Substitutions in a minibinder against a bacterial DUF4440 domain-containing protein

The target is a bacterial DUF4440 domain-containing protein, with the sequence MDRILADDFVLMTGRGSALTKADLIKEAREKRTIYEHQEEEEGTQKVRIWGDTAVVTALLRIKGTRDQRPLDYKVWFSDTYVRTPAGWRYVFGQASTPLSKTDVK

The starting design is a 76-residue minibinder, with the sequence QDLLEFDTPQARGNLVSNLAVRGLDPDNYEVVRARIRYRERDGPYEYVIALLTLRSKRTGREMRQYAFFDYELPRN

In silico complex, binder last:
């Protein structure tokens, strides 16, 4: 089940686009992006919690393909989840623009 | 220890959902380690945020990912 995504979910991608829940599900079904690695860099991961809201931030290393073109970059991301009686809901995500490979620690 | 908490149908469903949202094939990954960052119990339910170490079954490479779990505790 894809219930972890809130109905009004939005992801602001590092490509300058905004994806809805429907967009993300469609991309997964069409396999437009195939991730080889998505790795949060150690020491950068933080979780902040205010009541029922949690925000996770980290530096993410991404390697894979999109539309048969290679992806190999890093981004800072923030993901926002809300705890509900029915469980966590992923409500909002935002990635930075891609960072230079040589500029990342 | 922490890995045993994720061996229930509900926790496995949470793991699958967390991976699928990130475009990762749930059948290709196994949890090697989990570090709990947040845990709260509300009646028979538990809410957890964990930093997972995942291993790709295909390549053997490890990576870390946050994952969000919400599951019903065993009746006993």
């Amino acid at each position: 089940m894809d219930r972890i995504l809130a109905d009004d979910f939005v992801l602001m991608t590092g490509r300058g686009s905004a994806l809805t829940k429907a967009d993300l599900i469609k991309e997964a079904r069409e396999k437009r992006t195939i991730y080889e690695h998505q790795e949060e860099e150690e020491g950068t991961q933080k979780v902040r919690i205010w009541g029922d809201t949690a925000v996770v931030t980290a530096l993410l290393r991404i390697k894979g393909t999109r539309d048969q073109r290679p992806l190999d970059y890093k981004v800072w991301f923030s993901d926002t989840y809300v705890r509900t009686p029915a469980g966590w809901r992923y409500v909002f995500g935002q990635a930075s623009t891609p960072l230079s490979k040589t500029d990342v620690k | 220890q922490d890995l045993l908490e994720f061996d229930t149908p509900q926790a496995r469903g949470n793991l699958v959902s967390n991976l699928a949202v990130r475009g990762l094939d749930p059948d290709n990954y196994e949890v090697v380690r989990a570090r709990i960052r947040y845990r709260e119990r509300d009646g028979p339910y538990e809410y957890v945020i964990a930093l997972l170490t995942l291993r790709s079954k295909r390549t053997g490479r490890e990576m870390r990912q946050y994952a969000f779990f919400d599951y019903e505790l065993p009746r006993n």

All structures and effects on binding are computed rather than measured, and may be mistaken.

Were the binder to take on the substitution of arginine 61 to leucine, the predicted result would be a loss of binding relative to the parent, the best design so far. Arg61, on the binder's third strand, has no stable contact with the target, and the leucine variant cannot be placed reliably, so contacts do not explain the loss. The arginine is kept.

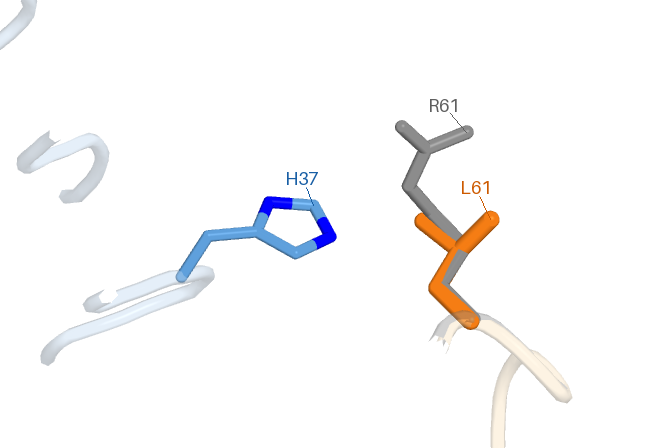
Arginine 61 to leucine, laid onto the parent's pose near target His37, with the old side chain in gray, the new in orange and target residues in blue. The close-ups each come from a single predicted structure, whose polar contacts are dashed; the text goes by what most predictions agree on, which may be fewer bonds.

In terms of binding the target, tyrosine 47 to arginine presumably makes the binder far inferior to the parent. From the second strand, Tyr47 rests against target Arg83, Gly87 and Trp88, whereas the variant has no dependable pose. Trading an aromatic face for a positive charge beside Arg83 probably costs packing and adds repulsion.

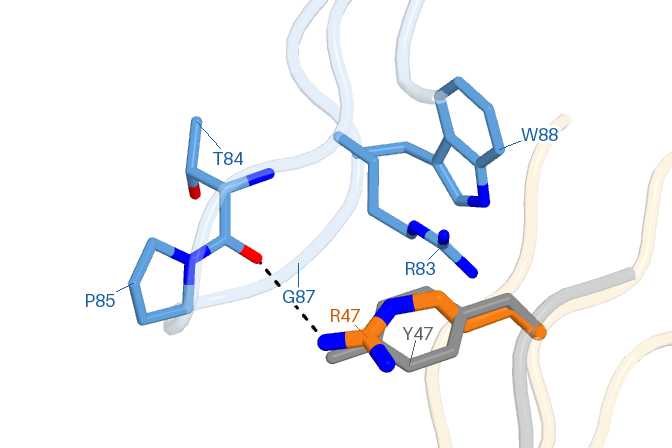
Tyrosine 47 to arginine, with target Arg83, Gly87 and Trp88.

The tyrosine 38 to phenylalanine substitution enhances predicted affinity, and this variant becomes the parent. On the first strand, Tyr38 packs against target Ile49 and Trp88 and hydrogen bonds to Arg83; Phe38 retains only Ile49. Elsewhere, binder Asn14 gains hydrogen bonds to target Asp2 and contact with Ile4, while Ser17, Val21 and Tyr47 of the binder give up contacts. A ring without a hydroxyl may suit this largely nonpolar patch and let the binder settle differently.

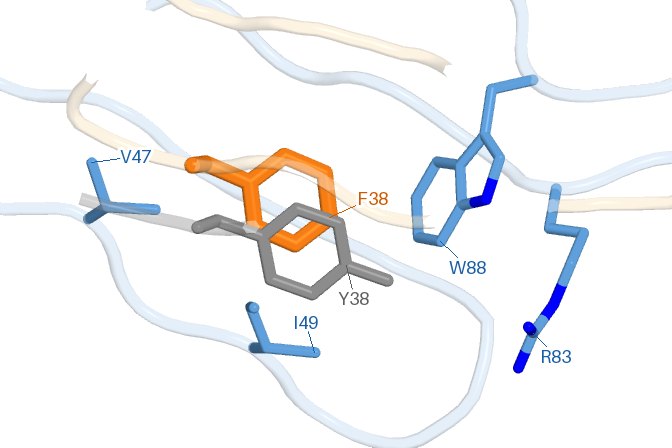
Tyrosine 38 to phenylalanine, with target Val47, Ile49, Arg83 and Trp88.

Glutamate 40 to arginine is predicted to be strongly unfavorable for binding. The binder's Glu40, also on the first strand, forms a salt bridge with target Arg83 and lies against Trp88. No convincing complex emerges for the variant, plausibly because charge reversal turns that attraction into repulsion.

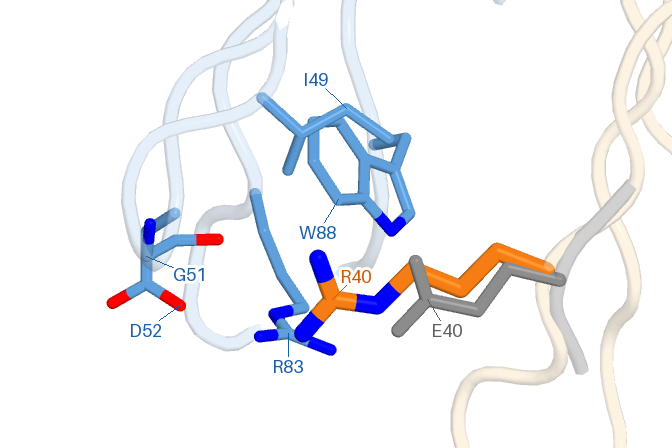
Glutamate 40 to arginine, laid onto the parent's pose near target Arg83 and Trp88.

Consider methionine 63 to phenylalanine. Relative to the parent, the computed affinity is neither raised nor lowered. Met63, on the third strand, lies against target His37 and Gln38. The ring keeps these contacts and reaches Glu39, and binder Tyr29 gains a hydrogen bond to the backbone of target Glu36. This polar surface seems to accept either hydrophobic side chain, and the methionine stays.

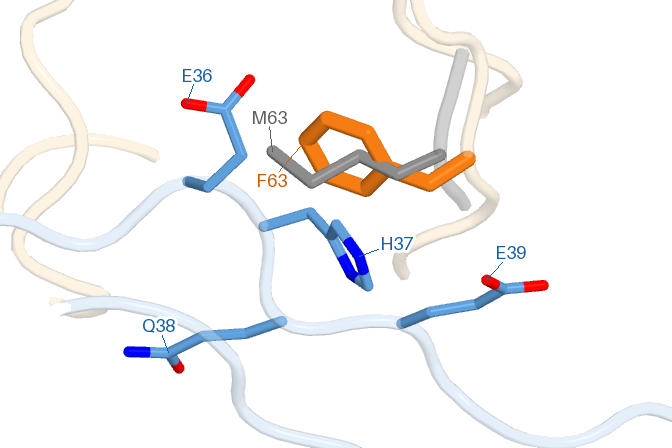
Methionine 63 to phenylalanine, with target His37, Gln38 and Glu39.

For the alanine 20 to tyrosine variant, the predicted strength of binding shrinks sharply. Ala20, in the first helix, only grazes target Leu24, whereas the tyrosine meets Ile25 and Ala28 and hydrogen bonds to Arg29. Although some other contacts form, binder Asn14 loses a hydrogen bond to target Asp2, and binder Glu40 and Tyr45 part from target Trp88 and Arg3. The bulky ring may win its own contacts by displacing the rest of the binder.

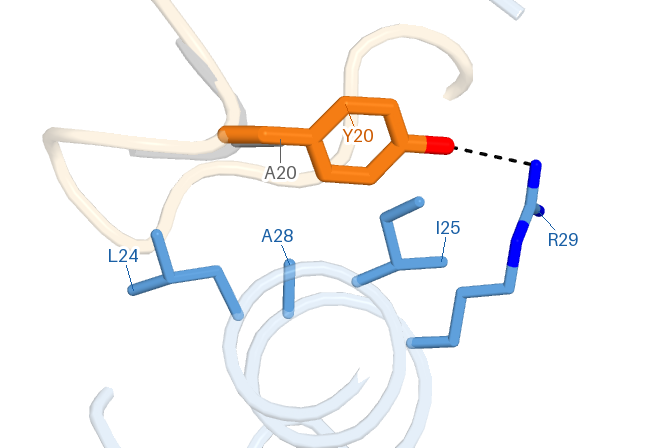
Alanine 20 to tyrosine, with target Leu24, Ile25, Ala28 and Arg29.

Were the binder to take on arginine 22 to glutamate, the expected result would be a large loss of binding. From the first helix, Arg22 forms a salt bridge with target Asp79, leans on Phe77 and hydrogen bonds through its backbone to Gln38. The variant's placement is uncertain, but a shorter, acidic side chain facing Asp79 would likely be repelled.

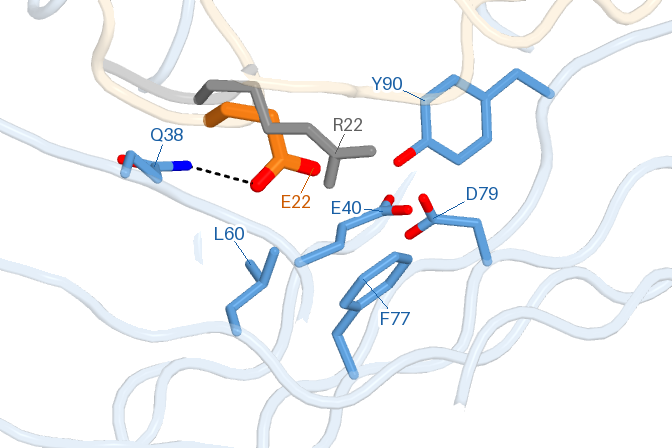
Arginine 22 to glutamate, with target Gln38, Phe77 and Asp79.

In terms of binding, glutamine 65 to methionine presumably leaves the binder on par with the parent, which is retained. Gln65, on the third strand, hydrogen bonds to the backbone of target Gln38, while methionine merely brushes target Glu40. Binder Tyr29 again finds the backbone of target Glu36. The glutamine's bond thus appears dispensable, at least with a replacement of similar length and flexibility.

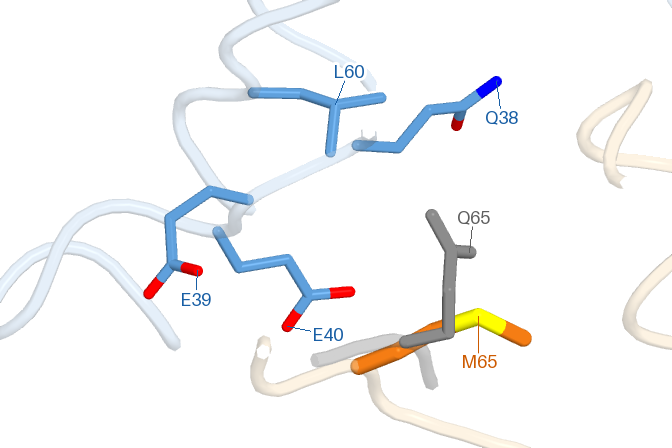
Glutamine 65 to methionine, with target Gln38 and Glu40.

The tyrosine 45 to tryptophan substitution is neutral with respect to predicted affinity and is not adopted. Either ring, on the second strand, lies against target Arg3, though binder Asp42 loses touch with target Arg83 in the variant. Aromatic faces pair well with arginine, and the larger one apparently adds nothing.

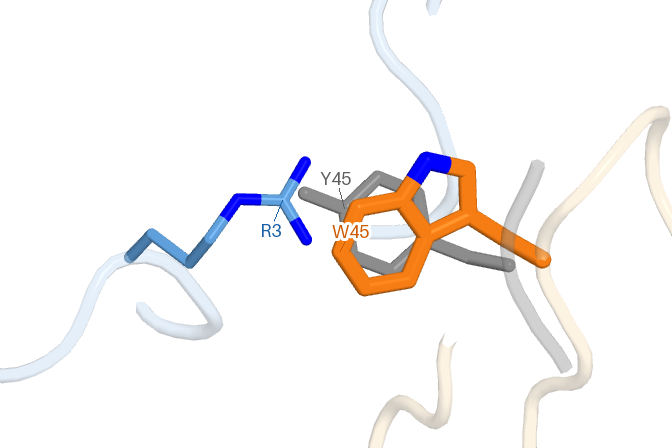
Tyrosine 45 to tryptophan, with target Arg3.

Glutamine 65 to valine is highly unfavorable for modelled binding. The hydrogen bond to the backbone of target Gln38 gives way to a faint contact with that residue. Binder Glu40 also separates from target Trp88, and binder Ile49 from target Val56 and Tyr81. Since methionine forfeits the same bond harmlessly, the likelier cause is the short, branched shape of valine, which may alter how the binder's sheet sits.

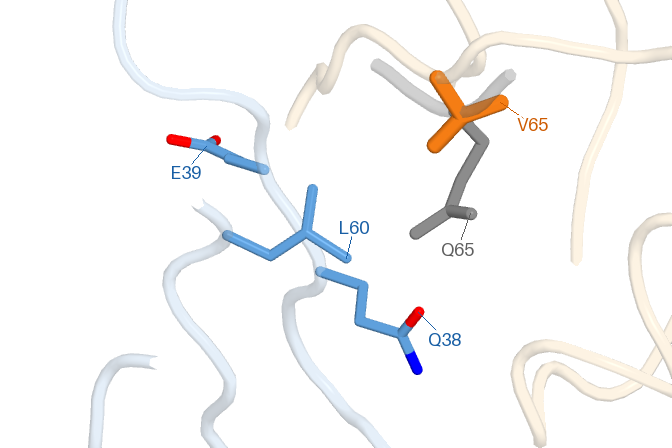
Glutamine 65 to valine, with target Gln38, Glu39 and Leu60.

Consider arginine 37 to glutamate. Relative to the parent, the predicted affinity is raised, and the substitution is carried forward. Arg37, on the first strand, contacts and hydrogen bonds to target Gln45, whereas the glutamate only skims Val47. These contacts do not account for the gain, which may arise from the change in charge or size.

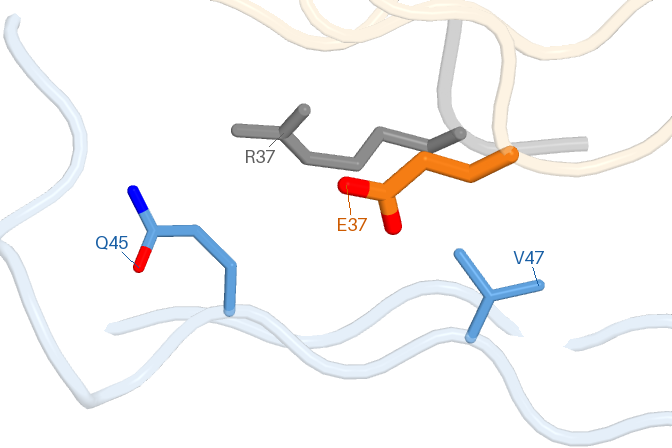
Arginine 37 to glutamate, with target Gln45 and Val47.

For the phenylalanine 38 to tyrosine variant, the computed strength of binding falls steeply. In the current parent, Phe38 touches both Ile49 and Trp88 of the target; the tyrosine keeps only Ile49 and does not recover its bond to Arg83. Binder Val21 and Ile49 gain some packing, but binder Ser17 loses a hydrogen bond to the backbone of target Asp2. Both comparisons at this position suggest that the hydroxyl is a liability, and Phe38 remains.

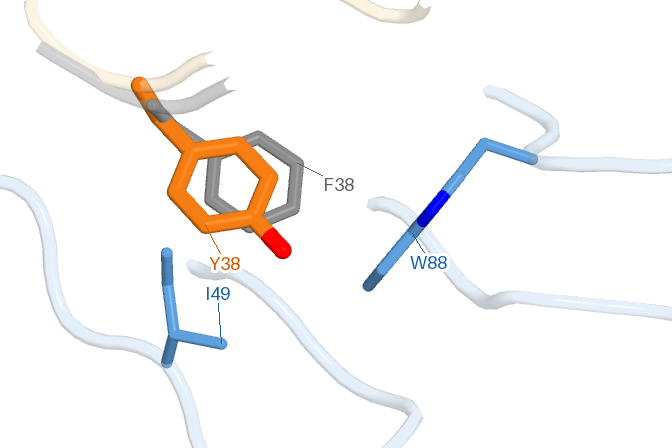
Phenylalanine 38 to tyrosine, with target Ile49 and Trp88.

Were the binder to take on asparagine 14 to phenylalanine, the predicted result would be a severe loss of binding. Asn14, in the first helix, hydrogen bonds to target Asp2 through both side chain and backbone, and nestles against Ile4. The variant yields no trustworthy pose. Phenylalanine cannot replace the amide's bond and is probably too large for this spot.

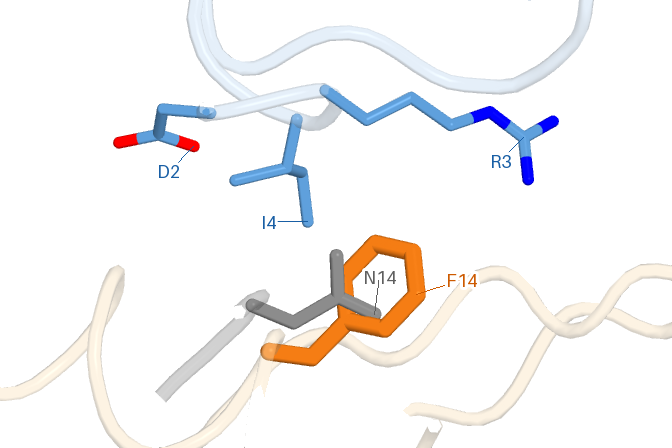
Asparagine 14 to phenylalanine, with target Asp2, Arg3 and Ile4.

In terms of binding, tyrosine 66 to threonine presumably makes the binder superior to the parent, which it replaces. Tyr66, on the third strand, covers target Glu40, Gln45, Val47 and Val56. Threonine keeps the Val56 contact and a backbone hydrogen bond to target Glu40, and adds side-chain hydrogen bonds to that glutamate and Gln45. Nearby, binder Arg64 exchanges a salt bridge with target Glu42 for a backbone bond to Glu39, and binder Asp70 moves away from the like charge of target Asp2. A small, strand-favoring residue with a hydroxyl near the backbone seems to fit this polar edge better.

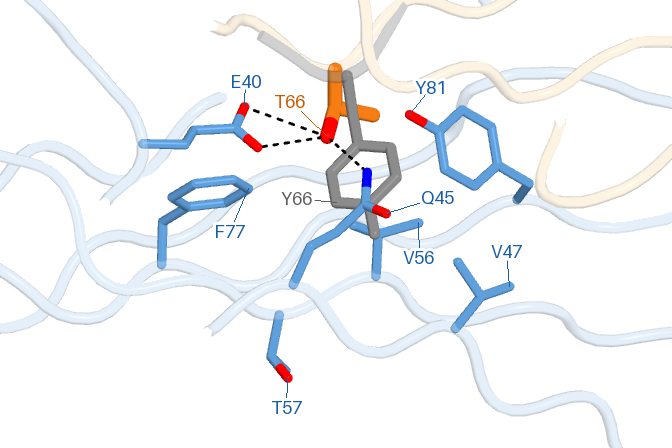
Tyrosine 66 to threonine, with target Glu40, Gln45, Val47 and Val56.

The valine 21 to alanine substitution greatly reduces predicted affinity. Val21 projects from the first helix into a hydrophobic cluster of target Phe9, Leu11 and Tyr90, where alanine makes no lasting contact. Binder Ser17, Arg22 and Leu24 lose interactions too, suggesting that filling this cluster helps seat the whole helix.

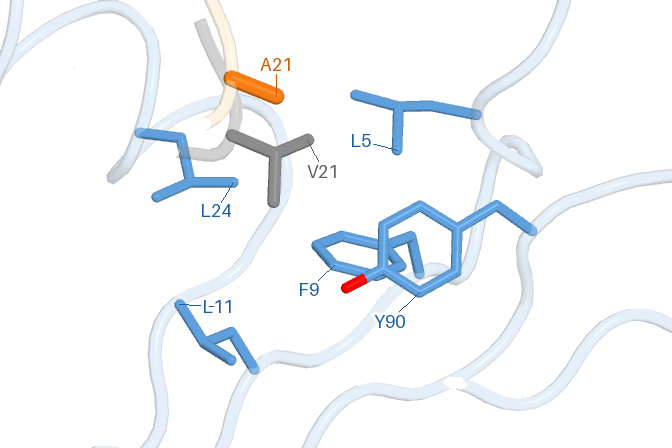
Valine 21 to alanine, with target Phe9, Leu11 and Tyr90.

Asparagine 18 to alanine is predicted to be very unfavorable for binding. Asn18, in the same helix, makes only glancing contact with target Ile4 and Tyr90, and alanine makes none that persists. Binder Ser17, Ile49 and Arg64 lose contacts with target Ile4, Tyr81 and Glu39, respectively. The asparagine may support the surrounding geometry more than its own contacts imply.

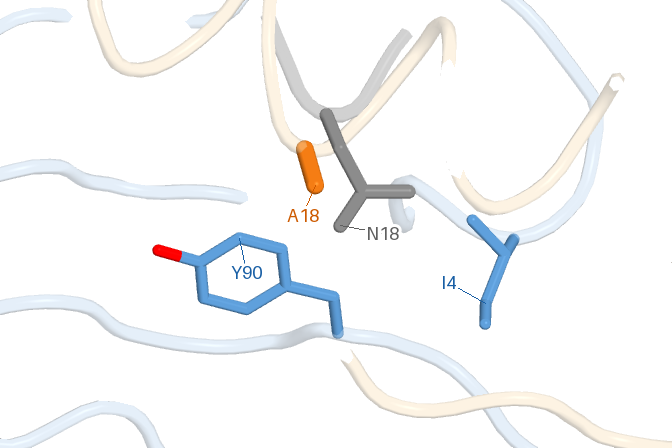
Asparagine 18 to alanine, with target Ile4 and Tyr90.

Consider tyrosine 71 to phenylalanine. Relative to the parent, the modelled affinity is raised, and this variant becomes the parent. Neither ring, on the third strand, is in regular contact with the target. However, binder Arg22 gains a hydrogen bond to target Tyr90, and binder Arg61 a salt bridge with target Glu36. The effect appears indirect, perhaps acting through the binder's own packing.

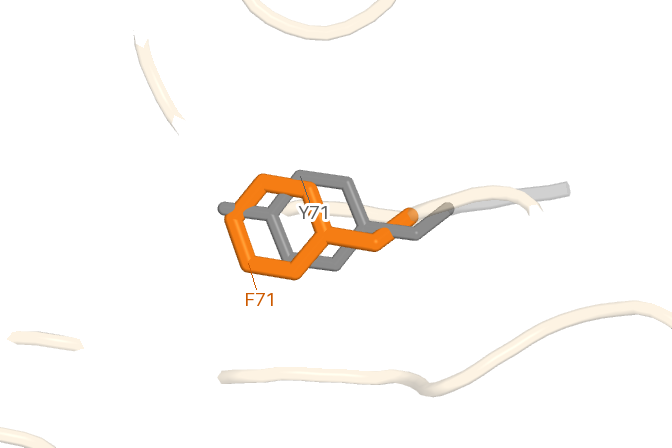
Tyrosine 71 to phenylalanine, with no target residue close enough to be drawn.

For the asparagine 18 to aspartate variant, the predicted strength of binding drops markedly. The light contacts with target Ile4 and Tyr90 vanish, and binder Asn14 and Ser17 also release Ile4. Despite some new packing, Ser17 loses its bond to the backbone of target Asp2, and binder Arg61 nears the like charge of target Lys63. As neither alanine nor the similarly sized aspartate serves, the neutral amide itself seems to matter.

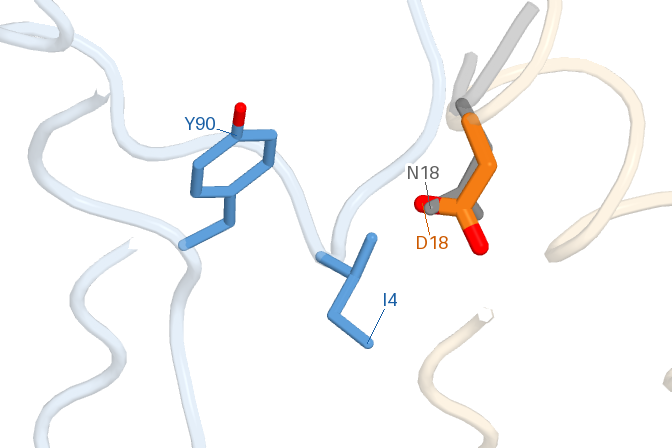
Asparagine 18 to aspartate, with target Ile4 and Tyr90.

Were the binder to take on arginine 35 to tyrosine, the expected result would be essentially no change in binding. Arg35, on the first strand, scarcely reaches target Gln45, and the tyrosine has no consistent partner. Binder Gln65 gains a hydrogen bond to target Gln38, while binder Glu37, Arg61 and Thr66 lose interactions. The position seems peripheral, and the parent stands.

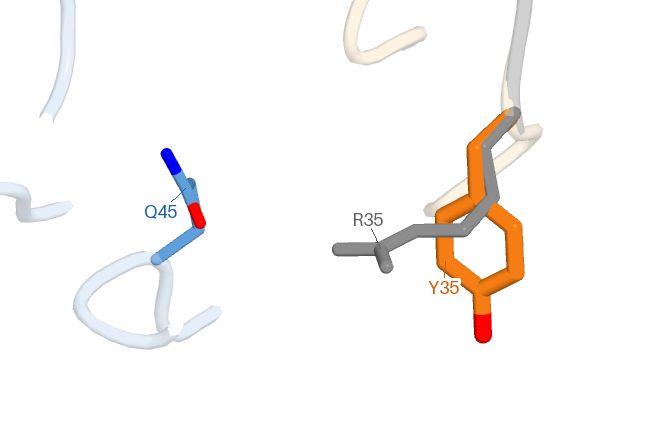
Arginine 35 to tyrosine, with target Gln45.

The best design combines arginine 37 to glutamate, tyrosine 38 to phenylalanine, tyrosine 66 to threonine and tyrosine 71 to phenylalanine. It is predicted to bind far better than the starting design, with a confidently modelled interface, and its sequence is QDLLEFDTPQARGNLVSNLAVRGLDPDNYEVVRARIEFRERDGPYEYVIALLTLRSKRTGREMRQTAFFDFELPRN

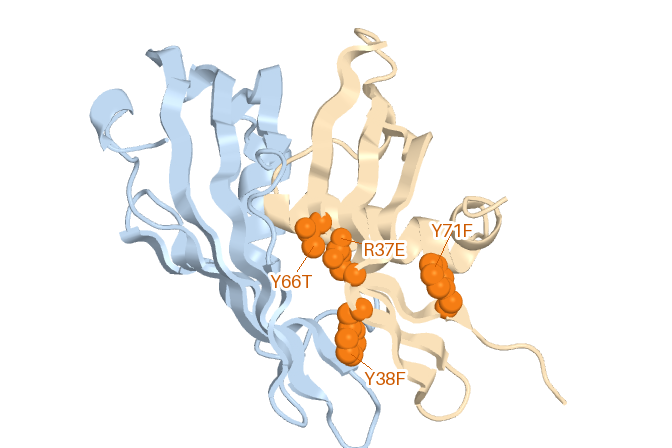
The final complex, with the target in pale blue, the binder in pale orange and the side chains that differ from the start as orange spheres.

Against this target, the predictions favor a binder that engages with both its first helix and its sheet. The helix calls for a small hydrogen-bonding residue at position 14 beside target Asp2, a neutral amide at 18 and a small side chain at 20. It also needs enough hydrophobic bulk at 21 to reach target Phe9, Leu11 and Tyr90, and a positive charge at 22 opposite target Asp79.

In the sheet, the predictions favor phenylalanine at 38 against target Ile49 and Trp88, an acid at 40 opposite target Arg83, and an aromatic ring at 47 over target Gly87 and Trp88. Along target residues 38 to 45, they prefer a long, unbranched side chain at binder position 65 and threonine at 66. Glu37, Arg61 and Phe71 are also preferred in the binder, for less evident reasons, while positions 35, 45 and 63 each tolerate the aromatic replacement tried.

The changes to avoid, by these predictions, are like charges facing target Asp79 or Arg83, large rings at binder positions 14 and 20, a hydroxyl on the ring at 38, valine at 65, and trimming Val21 or replacing Asn18. New contacts at a single position are a poor guide, since they can come at the expense of the fit elsewhere.